# An antibody Fv against a Corynebacterium PemK/MazF toxin

An arginine sat on one strand of this binding site, with the antibody's heavy and light chains meeting around it. It belonged to the target, a type II toxin-antitoxin system PemK/MazF family toxin from Corynebacterium. Every structure and binding effect described here came from a prediction model's assessment of the interface, and none was measured.

Target sequence: MSTSLRPGQIVWVNLSPTSGKEQAGYRPAVVISGPTYLEVVTDLAVVVPVTRTGQGWENHVKLAALESWAMTEQVRTIARSRITRISGTVTPEELRSIRRWVIDLIDEPPTR

Starting Fv: VH: EVKLVESEGGLVQPGSSMKFSCTASGFTVGKKELAWVRQVPGKGLEWVANIWANSDNSDYLDSLKSRFIISRDNAKNILYLQMSSLKSEDTATYYCARNSFEVPHDYWGQGTTLTVSS VL: DIVMTQSQKFMSTSVGDRVSVTCKASQNIIYMVAWYQQKPGQSPKALIYSASKRFSGVPDRFTGSGSGTDFTLTINNVQSEDLAYFCQQFYGNSFTFGGGTKLEIK

Predicted complex (target, then binder):
Amino acid sequence: MSTSLRPGQIVWVNLSPTSGKEQAGYRPAVVISGPTYLEVVTDLAVVVPVTRTGQGWENHVKLAALESWAMTEQVRTIARSRITRISGTVTPEELRSIRRWVIDLIDEPPTR
Amino acid sequence: EVKLVESEGGLVQPGSSMKFSCTASGFTVGKKELAWVRQVPGKGLEWVANIWANSDNSDYLDSLKSRFIISRDNAKNILYLQMSSLKSEDTATYYCARNSFEVPHDYWGQGTTLTVSS
Amino acid sequence: DIVMTQSQKFMSTSVGDRVSVTCKASQNIIYMVAWYQQKPGQSPKALIYSASKRFSGVPDRFTGSGSGTDFTLTINNVQSEDLAYFCQQFYGNSFTFGGGTKLEIK
């Protein structure tokens, strides 16, 4: 699929095969890579997979569009060819929250 | 409770235009991916269009995209299907539907019938 | 658009039988197919999604199978109210249906 992607879009992707506790299966994901990334790195996108099953984790961001949760610990880069359709977008507030959690999970302040 | 109710159908002549509305309750129309599906006598179900969640972008059955427009009014919580240049083959029962995470259409209206006859 | 073909439009059967309804996609859709039941005078009802997963509240007499291009809905213990079955793909940006299979109960 050679579609023009935008940050915050809800895309449907096959995330199998996986290993361990990684989220697997054909499911929605939220595009979180920025517009410059999407313009320049045309074969890839950075996404956060979505699950229907709420587990109460602080870093799982609720999405109104799907009554579901974005699992920010499962952030990954995918080939755009894995995307089969686009079904919508998350709100700007939801996107900011997802991105903030991804950043915080990666760039933790050192223990002092 | 999620509920979808289509506007009253009608009998129109070929070449006419028609607009169906679908009033939603129990959820916010603007936040969901929604669809129109029609049932053509003798041919069964035919997907017509989707409108994206939190967006006005839409997808259409290729054969209909030049004549049909899916849209919504978020303030009134109503989904629309605008149909132009109607043909006899557009005779069908039209359903509005809500798409879900797991299945394309988890809630359906009761349907409304359009008859296109000269 | 992806074409979904249900080659048998009508099938004769009896209450209590097992029947299989088939659906073929015009391209590989992995497992992105749903099955619907429609009874007279009613809106369609979802039975199976992702080829083999039952929708909430659907009895286990309905089972789905297949992947790629060939899909099957198996109905065990056919009941008198079982009338029409439709497959639908939801792989791409279009959501096309098969032509449907109607059970004629004898």

Antibody residues carry the prefix H: or L: and are numbered sequentially along each chain; residues without a prefix are the target's. A script chose the mutations, and each mutant was compared with the parent sequence, meaning the best design up to that point.

In the starting model, that arginine, Arg85, formed a salt bridge with H:Glu33 and lay against CDR-L3. CDR-H2 followed the stretch from Ile86 to Thr89, CDR-H1 also reached Ala64 and Glu67, CDR-H3 met the patch around Pro28 and Arg52, and CDR-L1 covered Tyr26.

## CDR-L3 and the Thr84 to Ile86 strand

L:F90E left predicted binding essentially unchanged. The phenylalanine had only grazed Arg85, and the glutamate grazed Arg85 and Tyr26 without forming a salt bridge. Neither side chain seemed close enough to matter much, and the parent sequence stayed as it was.

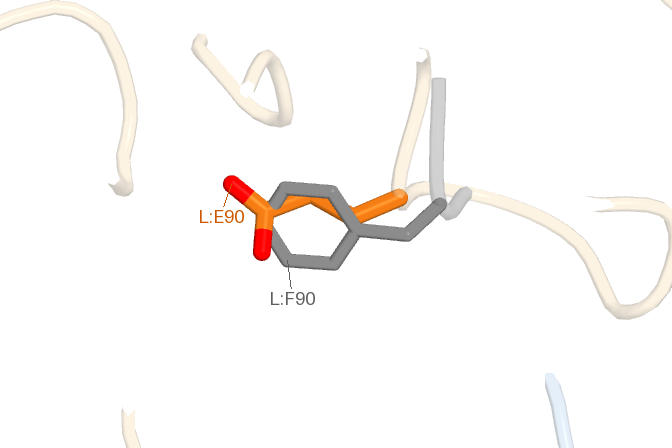
L:F90E, with the old side chain in gray and the new one in orange; target residues, blue in these close-ups, are too distant to be drawn here. These views use one predicted model apiece and draw its polar contacts as dashes; the discussion ignores those that don't recur across predictions.

L:Y91R was disfavored by the calculation and was dropped. Both residues made a backbone hydrogen bond to Thr84 and packed against it, so the contacts did not explain the difference. Possibly a flat aromatic ring fitted better than a flexible, positive side chain so near Arg85.

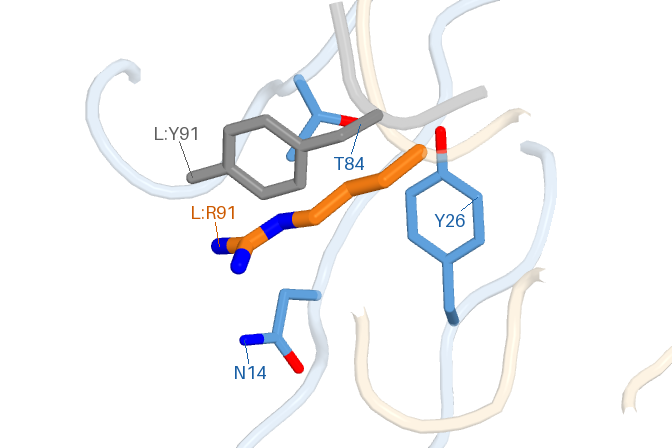
L:Y91R, shown with target residues Asn14, Tyr26 and Thr84.

L:N93Q was predicted to boost binding, and this mutant became the parent sequence. Like the asparagine, the glutamine rested on Arg85 and hydrogen-bonded to the Ile86 backbone. Its extra methylene may have let the amide reach more comfortably, although no new contact accounted for the gain.

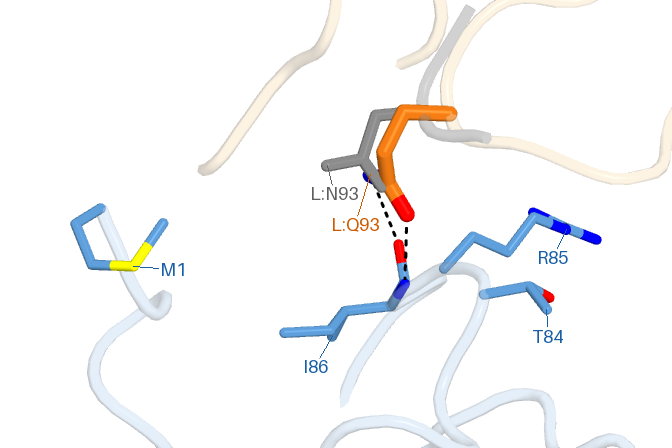
L:N93Q beside Thr84, Arg85, Ile86 and Met1 of the target.

## Aromatic contacts and the CDR-H1 edge

With H:F101L in CDR-H3, the Fv was less likely to bind, by the model. The phenylalanine had spread across Pro28, Val50, Thr51, Arg52, Leu66 and Ser68, whereas leucine packed only against Trp12 and Pro28. CDR-H1 changed too: H:Lys31 settled against Ala65, and H:Lys32 gained a hydrogen bond to the Ala65 backbone but lost its salt bridge with Glu67. Leucine was probably too small to cover the patch, and it was not kept.

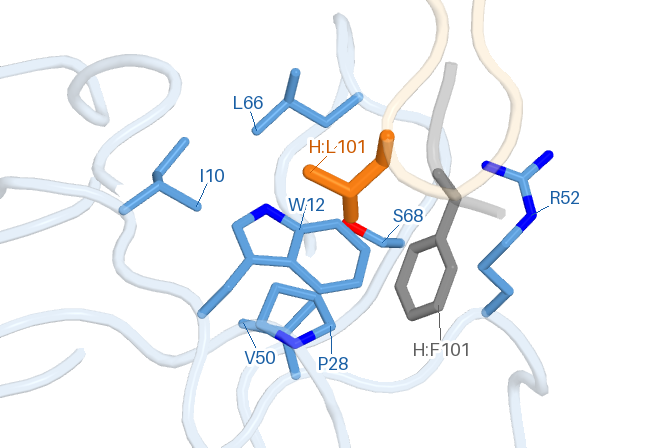
H:F101L among target residues including Trp12, Pro28, Val50, Arg52 and Leu66.

L:F95H was predicted to diminish binding. The phenylalanine had packed against Arg85, but the histidine hardly reached it, and a new backbone hydrogen bond from L:Phe90 to Arg85 did not make up the difference. A smaller, more polar ring was likely a poorer partner for the arginine's long side chain, so phenylalanine stayed.

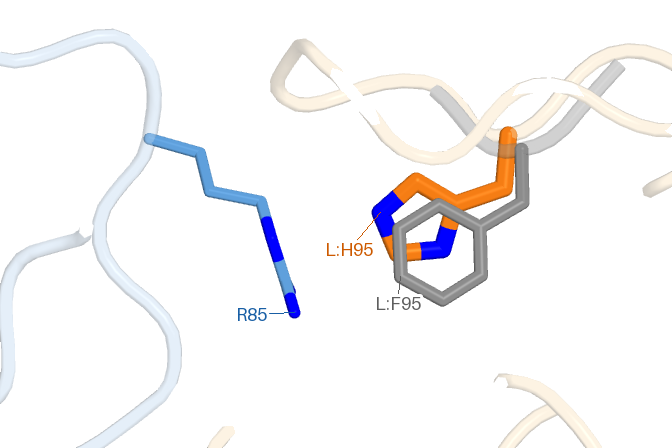
L:F95H next to the target's Arg85.

The calculation was indifferent to H:W52H in CDR-H2. Histidine preserved the tryptophan's packing on Ile86, Ser87 and Gly88 and made a hydrogen bond to the Ile86 backbone, which the tryptophan lacked in this parent's model. That bond may have offset the smaller ring surface. The parent sequence retained tryptophan.

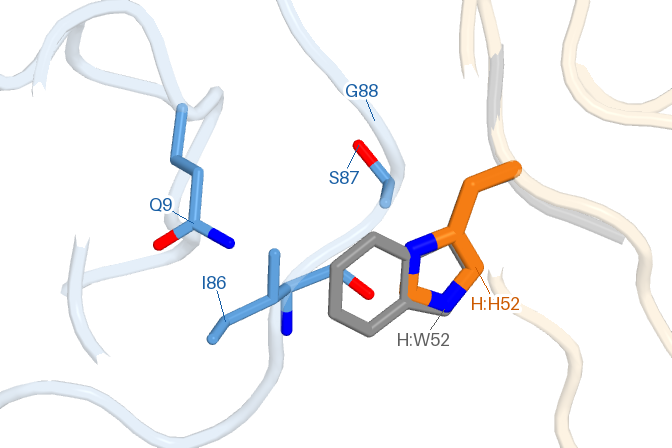
H:W52H with Gln9, Ile86, Ser87 and Gly88 of the target.

H:K31T was favored by the calculation and was carried forward. The lysine had brushed Ala64 and Ala65 at the rim of the interface, and the threonine brushed only Ala65. These faint contacts offered no clear explanation, though a shorter, neutral side chain may have suited the CDR-H1 loop better.

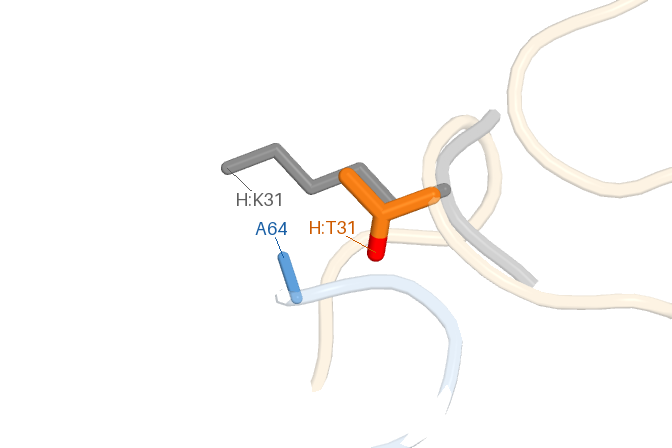
H:K31T near the target's Ala64.

## CDR-H3 and the surrounding loops

The mutant combining H:A53T, H:D59R, H:F101M and L:F90V was far less likely to bind, by the model, and was discarded. H:Ala53 had made backbone-to-backbone hydrogen bonds with Ser87 and Thr89, while threonine merely skimmed Gly88 and Thr89. Methionine at H:101, like leucine before it, packed only on Trp12 and Pro28, and H:Lys32 lost its bond to the Ala64 backbone.

The residues at H:59 and L:90 remained marginal, near Ile86 and Arg85 respectively. Crowding by the branched threonine and loss of the aromatic ring were both plausible causes, but their effects could not be separated.

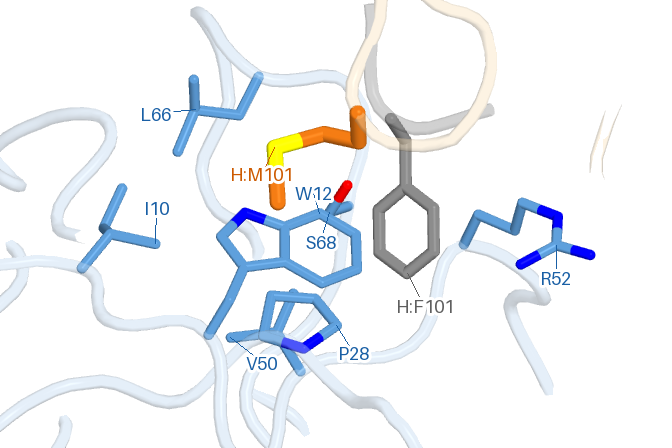
H:F101M with nearby target residues, including Trp12, Pro28, Val50 and Arg52.

Together, H:K32N, H:S55P, L:Y91V and L:F95S were predicted to diminish binding sharply. The model could not place this mutant on the target with confidence, so there were no new contacts to interpret. In the parent sequence, H:Lys32 had engaged Ala64 and Glu67, L:Tyr91 had held Thr84, L:Phe95 had covered Arg85, and H:Ser55 had lain just within reach of Thr89. Removing a charge and both rings while adding a backbone-restricting proline may have been too much at once. None of these mutations was kept.

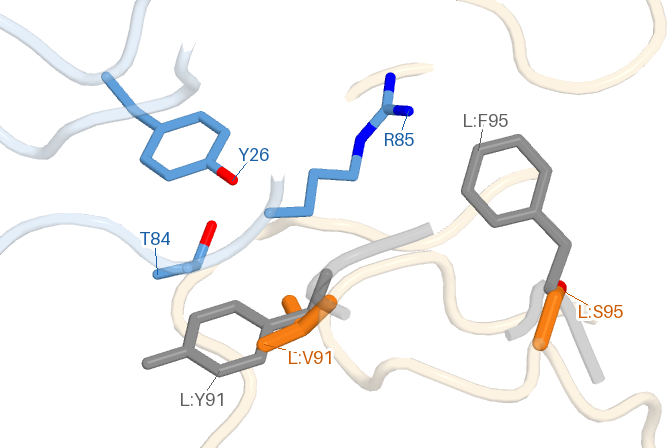
L:Y91V and L:F95S, overlaid on the parent's pose, with target residues Tyr26, Thr84 and Arg85.

H:F101L, now tested in the parent sequence carrying H:Thr31, was again disfavored by the calculation. Leucine reached Arg52 this time as well as Trp12 and Pro28, but it still gave up Val50, Thr51, Leu66 and Ser68. The repeat supported the idea that this patch needed a broad ring, and phenylalanine remained.

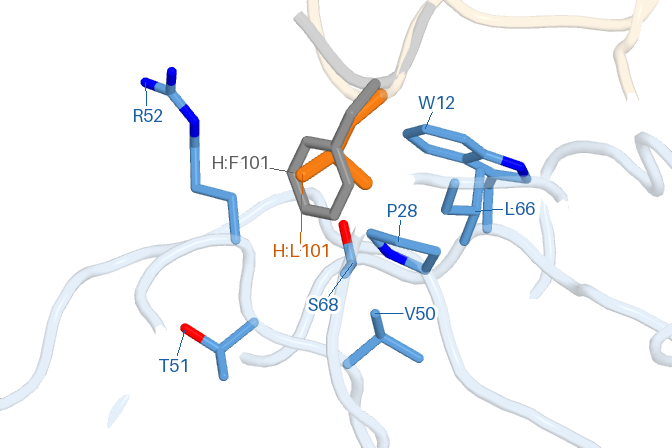
H:F101L with the target's Trp12, Pro28, Val50, Thr51, Arg52, Leu66 and Ser68.

The combination of H:F101Y, L:Y49H, L:F90T and L:G92M was predicted to boost binding, and all four mutations entered the parent sequence. Tyrosine kept the phenylalanine's packing, apart from Leu66, and added hydrogen bonds to Arg27 and the Val50 backbone. The framework position L:49 had no stable target contact before or after. L:Thr90 grazed Tyr26 instead of Arg85, and L:Met92 lay as loosely by Thr84 and Arg85 as the glycine had.

Elsewhere, new packing appeared between H:Lys32 and Ala65, H:Trp52 and Gln9, and L:Ile30 and Tyr26, while L:Gln93 let go of Arg85 and Ile86. A ring bearing a hydroxyl was an appealing explanation for the gain, but no mutant tested the tyrosine alone.

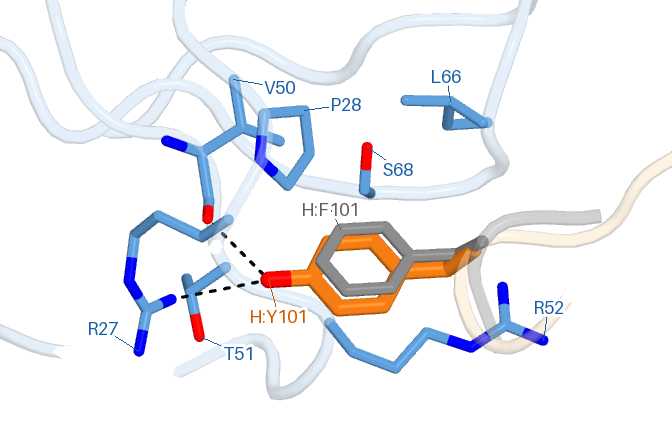
H:F101Y among target residues including Arg27, Pro28, Val50, Thr51 and Arg52.

## Around Arg85 and the Ala64 and Thr89 loops

L:F95L made no appreciable difference to predicted binding and was not adopted. Leucine packed on Arg85 as phenylalanine had. L:Met92 settled on Thr84 and L:Gln93 regained its contacts with Arg85 and Ile86, but H:Tyr101 lost its Arg27 bond and Val50 packing, and H:Lys32 came away from Ala65. Set beside the histidine result, this suggested that nonpolar bulk mattered more than aromaticity at L:95.

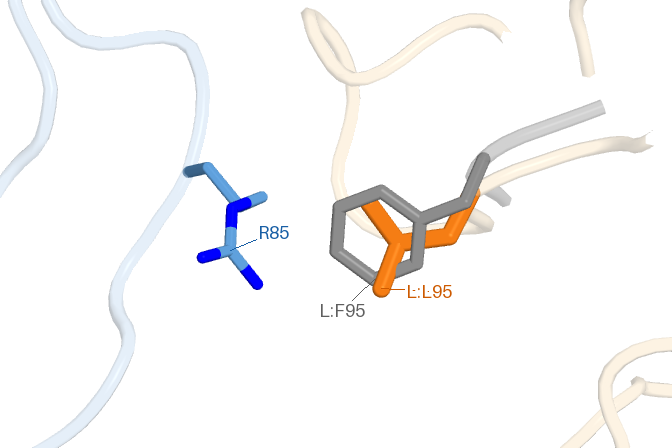
L:F95L alongside Arg85 of the target.

With H:T31H, the Fv was about as likely to bind as before, by the model. Histidine packed against Ala64, where threonine had only skimmed Ala65. Extra contact at this rim apparently added little, and threonine stayed.

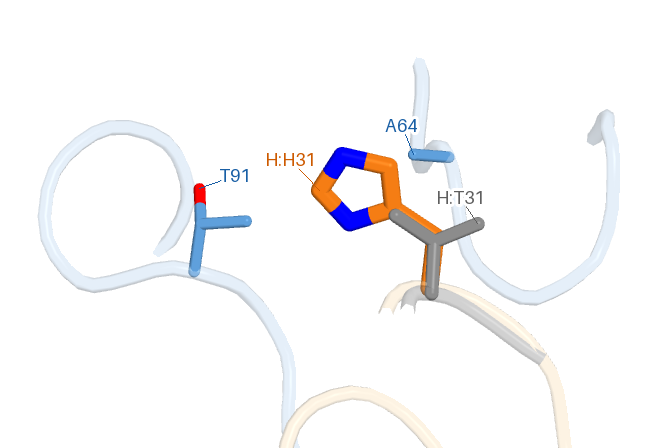
H:T31H with target residues Ala64 and Thr91.

H:A53S was neither favored nor disfavored by the calculation. Serine preserved the backbone pairing with Ser87 and Thr89 and added a hydrogen bond to the Thr89 backbone. A small, unbranched side chain seemed to fit, although the new bond may only have repaid the cost of taking a hydroxyl out of water. The parent sequence kept alanine.

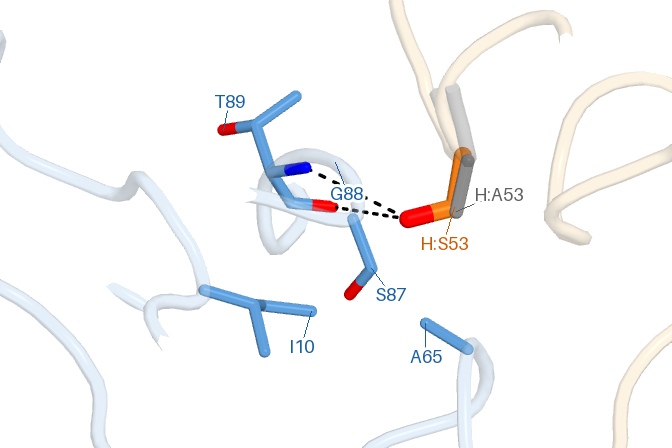
H:A53S near target residues including Ser87, Gly88 and Thr89.

H:E33H was strongly disfavored by the calculation and was set aside. The glutamate had formed the salt bridge with Arg85 and packed on Ser87, whereas histidine made only glancing contact with Ser87 and Gly88. H:Ala53 also lost its backbone bond to Ser87, H:Trp52 left Gln9, and H:Lys32 left Ala65.

New contacts of L:Thr90 and L:Gln93 with Arg85, and of H:Glu102 with Arg52, did not compensate. The glutamate probably both balanced the arginine's charge and helped seat the neighboring heavy-chain loops.

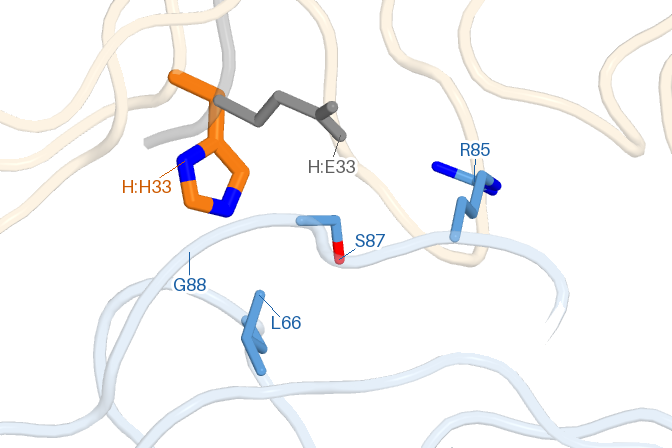
H:E33H with the target's Leu66, Arg85, Ser87 and Gly88.

## The whole interface

The best design carried H:K31T, H:F101Y, L:Y49H, L:F90T, L:G92M and L:N93Q. By the model, it was far more likely to bind than the starting Fv, and its interface was predicted with confidence.

Final Fv: VH: EVKLVESEGGLVQPGSSMKFSCTASGFTVGTKELAWVRQVPGKGLEWVANIWANSDNSDYLDSLKSRFIISRDNAKNILYLQMSSLKSEDTATYYCARNSYEVPHDYWGQGTTLTVSS VL: DIVMTQSQKFMSTSVGDRVSVTCKASQNIIYMVAWYQQKPGQSPKALIHSASKRFSGVPDRFTGSGSGTDFTLTINNVQSEDLAYFCQQTYMQSFTFGGGTKLEIK

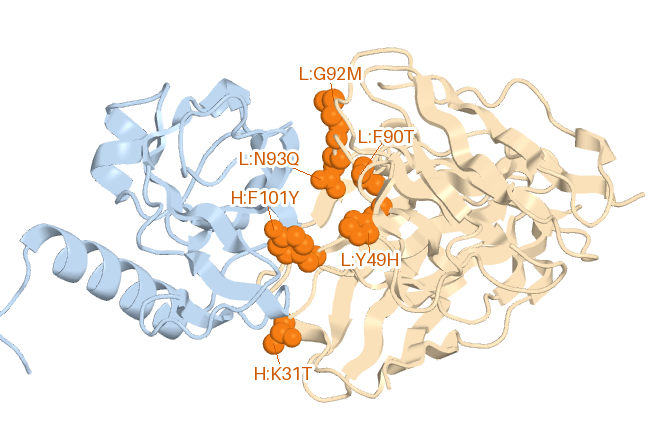
The final complex, with the target in pale blue, the Fv in pale orange and the side chains that differ from the start as orange spheres.

The predictions favored meeting Arg85 with an acidic side chain at H:33 and a sizable nonpolar one, phenylalanine or leucine, at L:95. They favored an aromatic ring at H:101 for the Pro28, Val50 and Arg52 patch, where tyrosine could also bond to Arg27, and tyrosine at L:91 against Thr84 and Tyr26. Along Ile86 to Thr89, tryptophan or histidine served at H:52, and alanine or serine at H:53 preserved the backbone pairing.

Glutamine was preferred to asparagine at L:93 and threonine to lysine at H:31, for less clear reasons, while L:90 appeared tolerant. The salt bridges from H:Lys32 to Glu67 and H:Glu102 to Arg52, the H:Asn54 bond to Thr89 and the CDR-L1 packing on Tyr26 completed the modelled interface, though none was tested alone. The changes to avoid, by these predictions, were histidine at H:33 or L:95, arginine at L:91, a non-aromatic side chain at H:101 and, more tentatively, a branched one at H:53.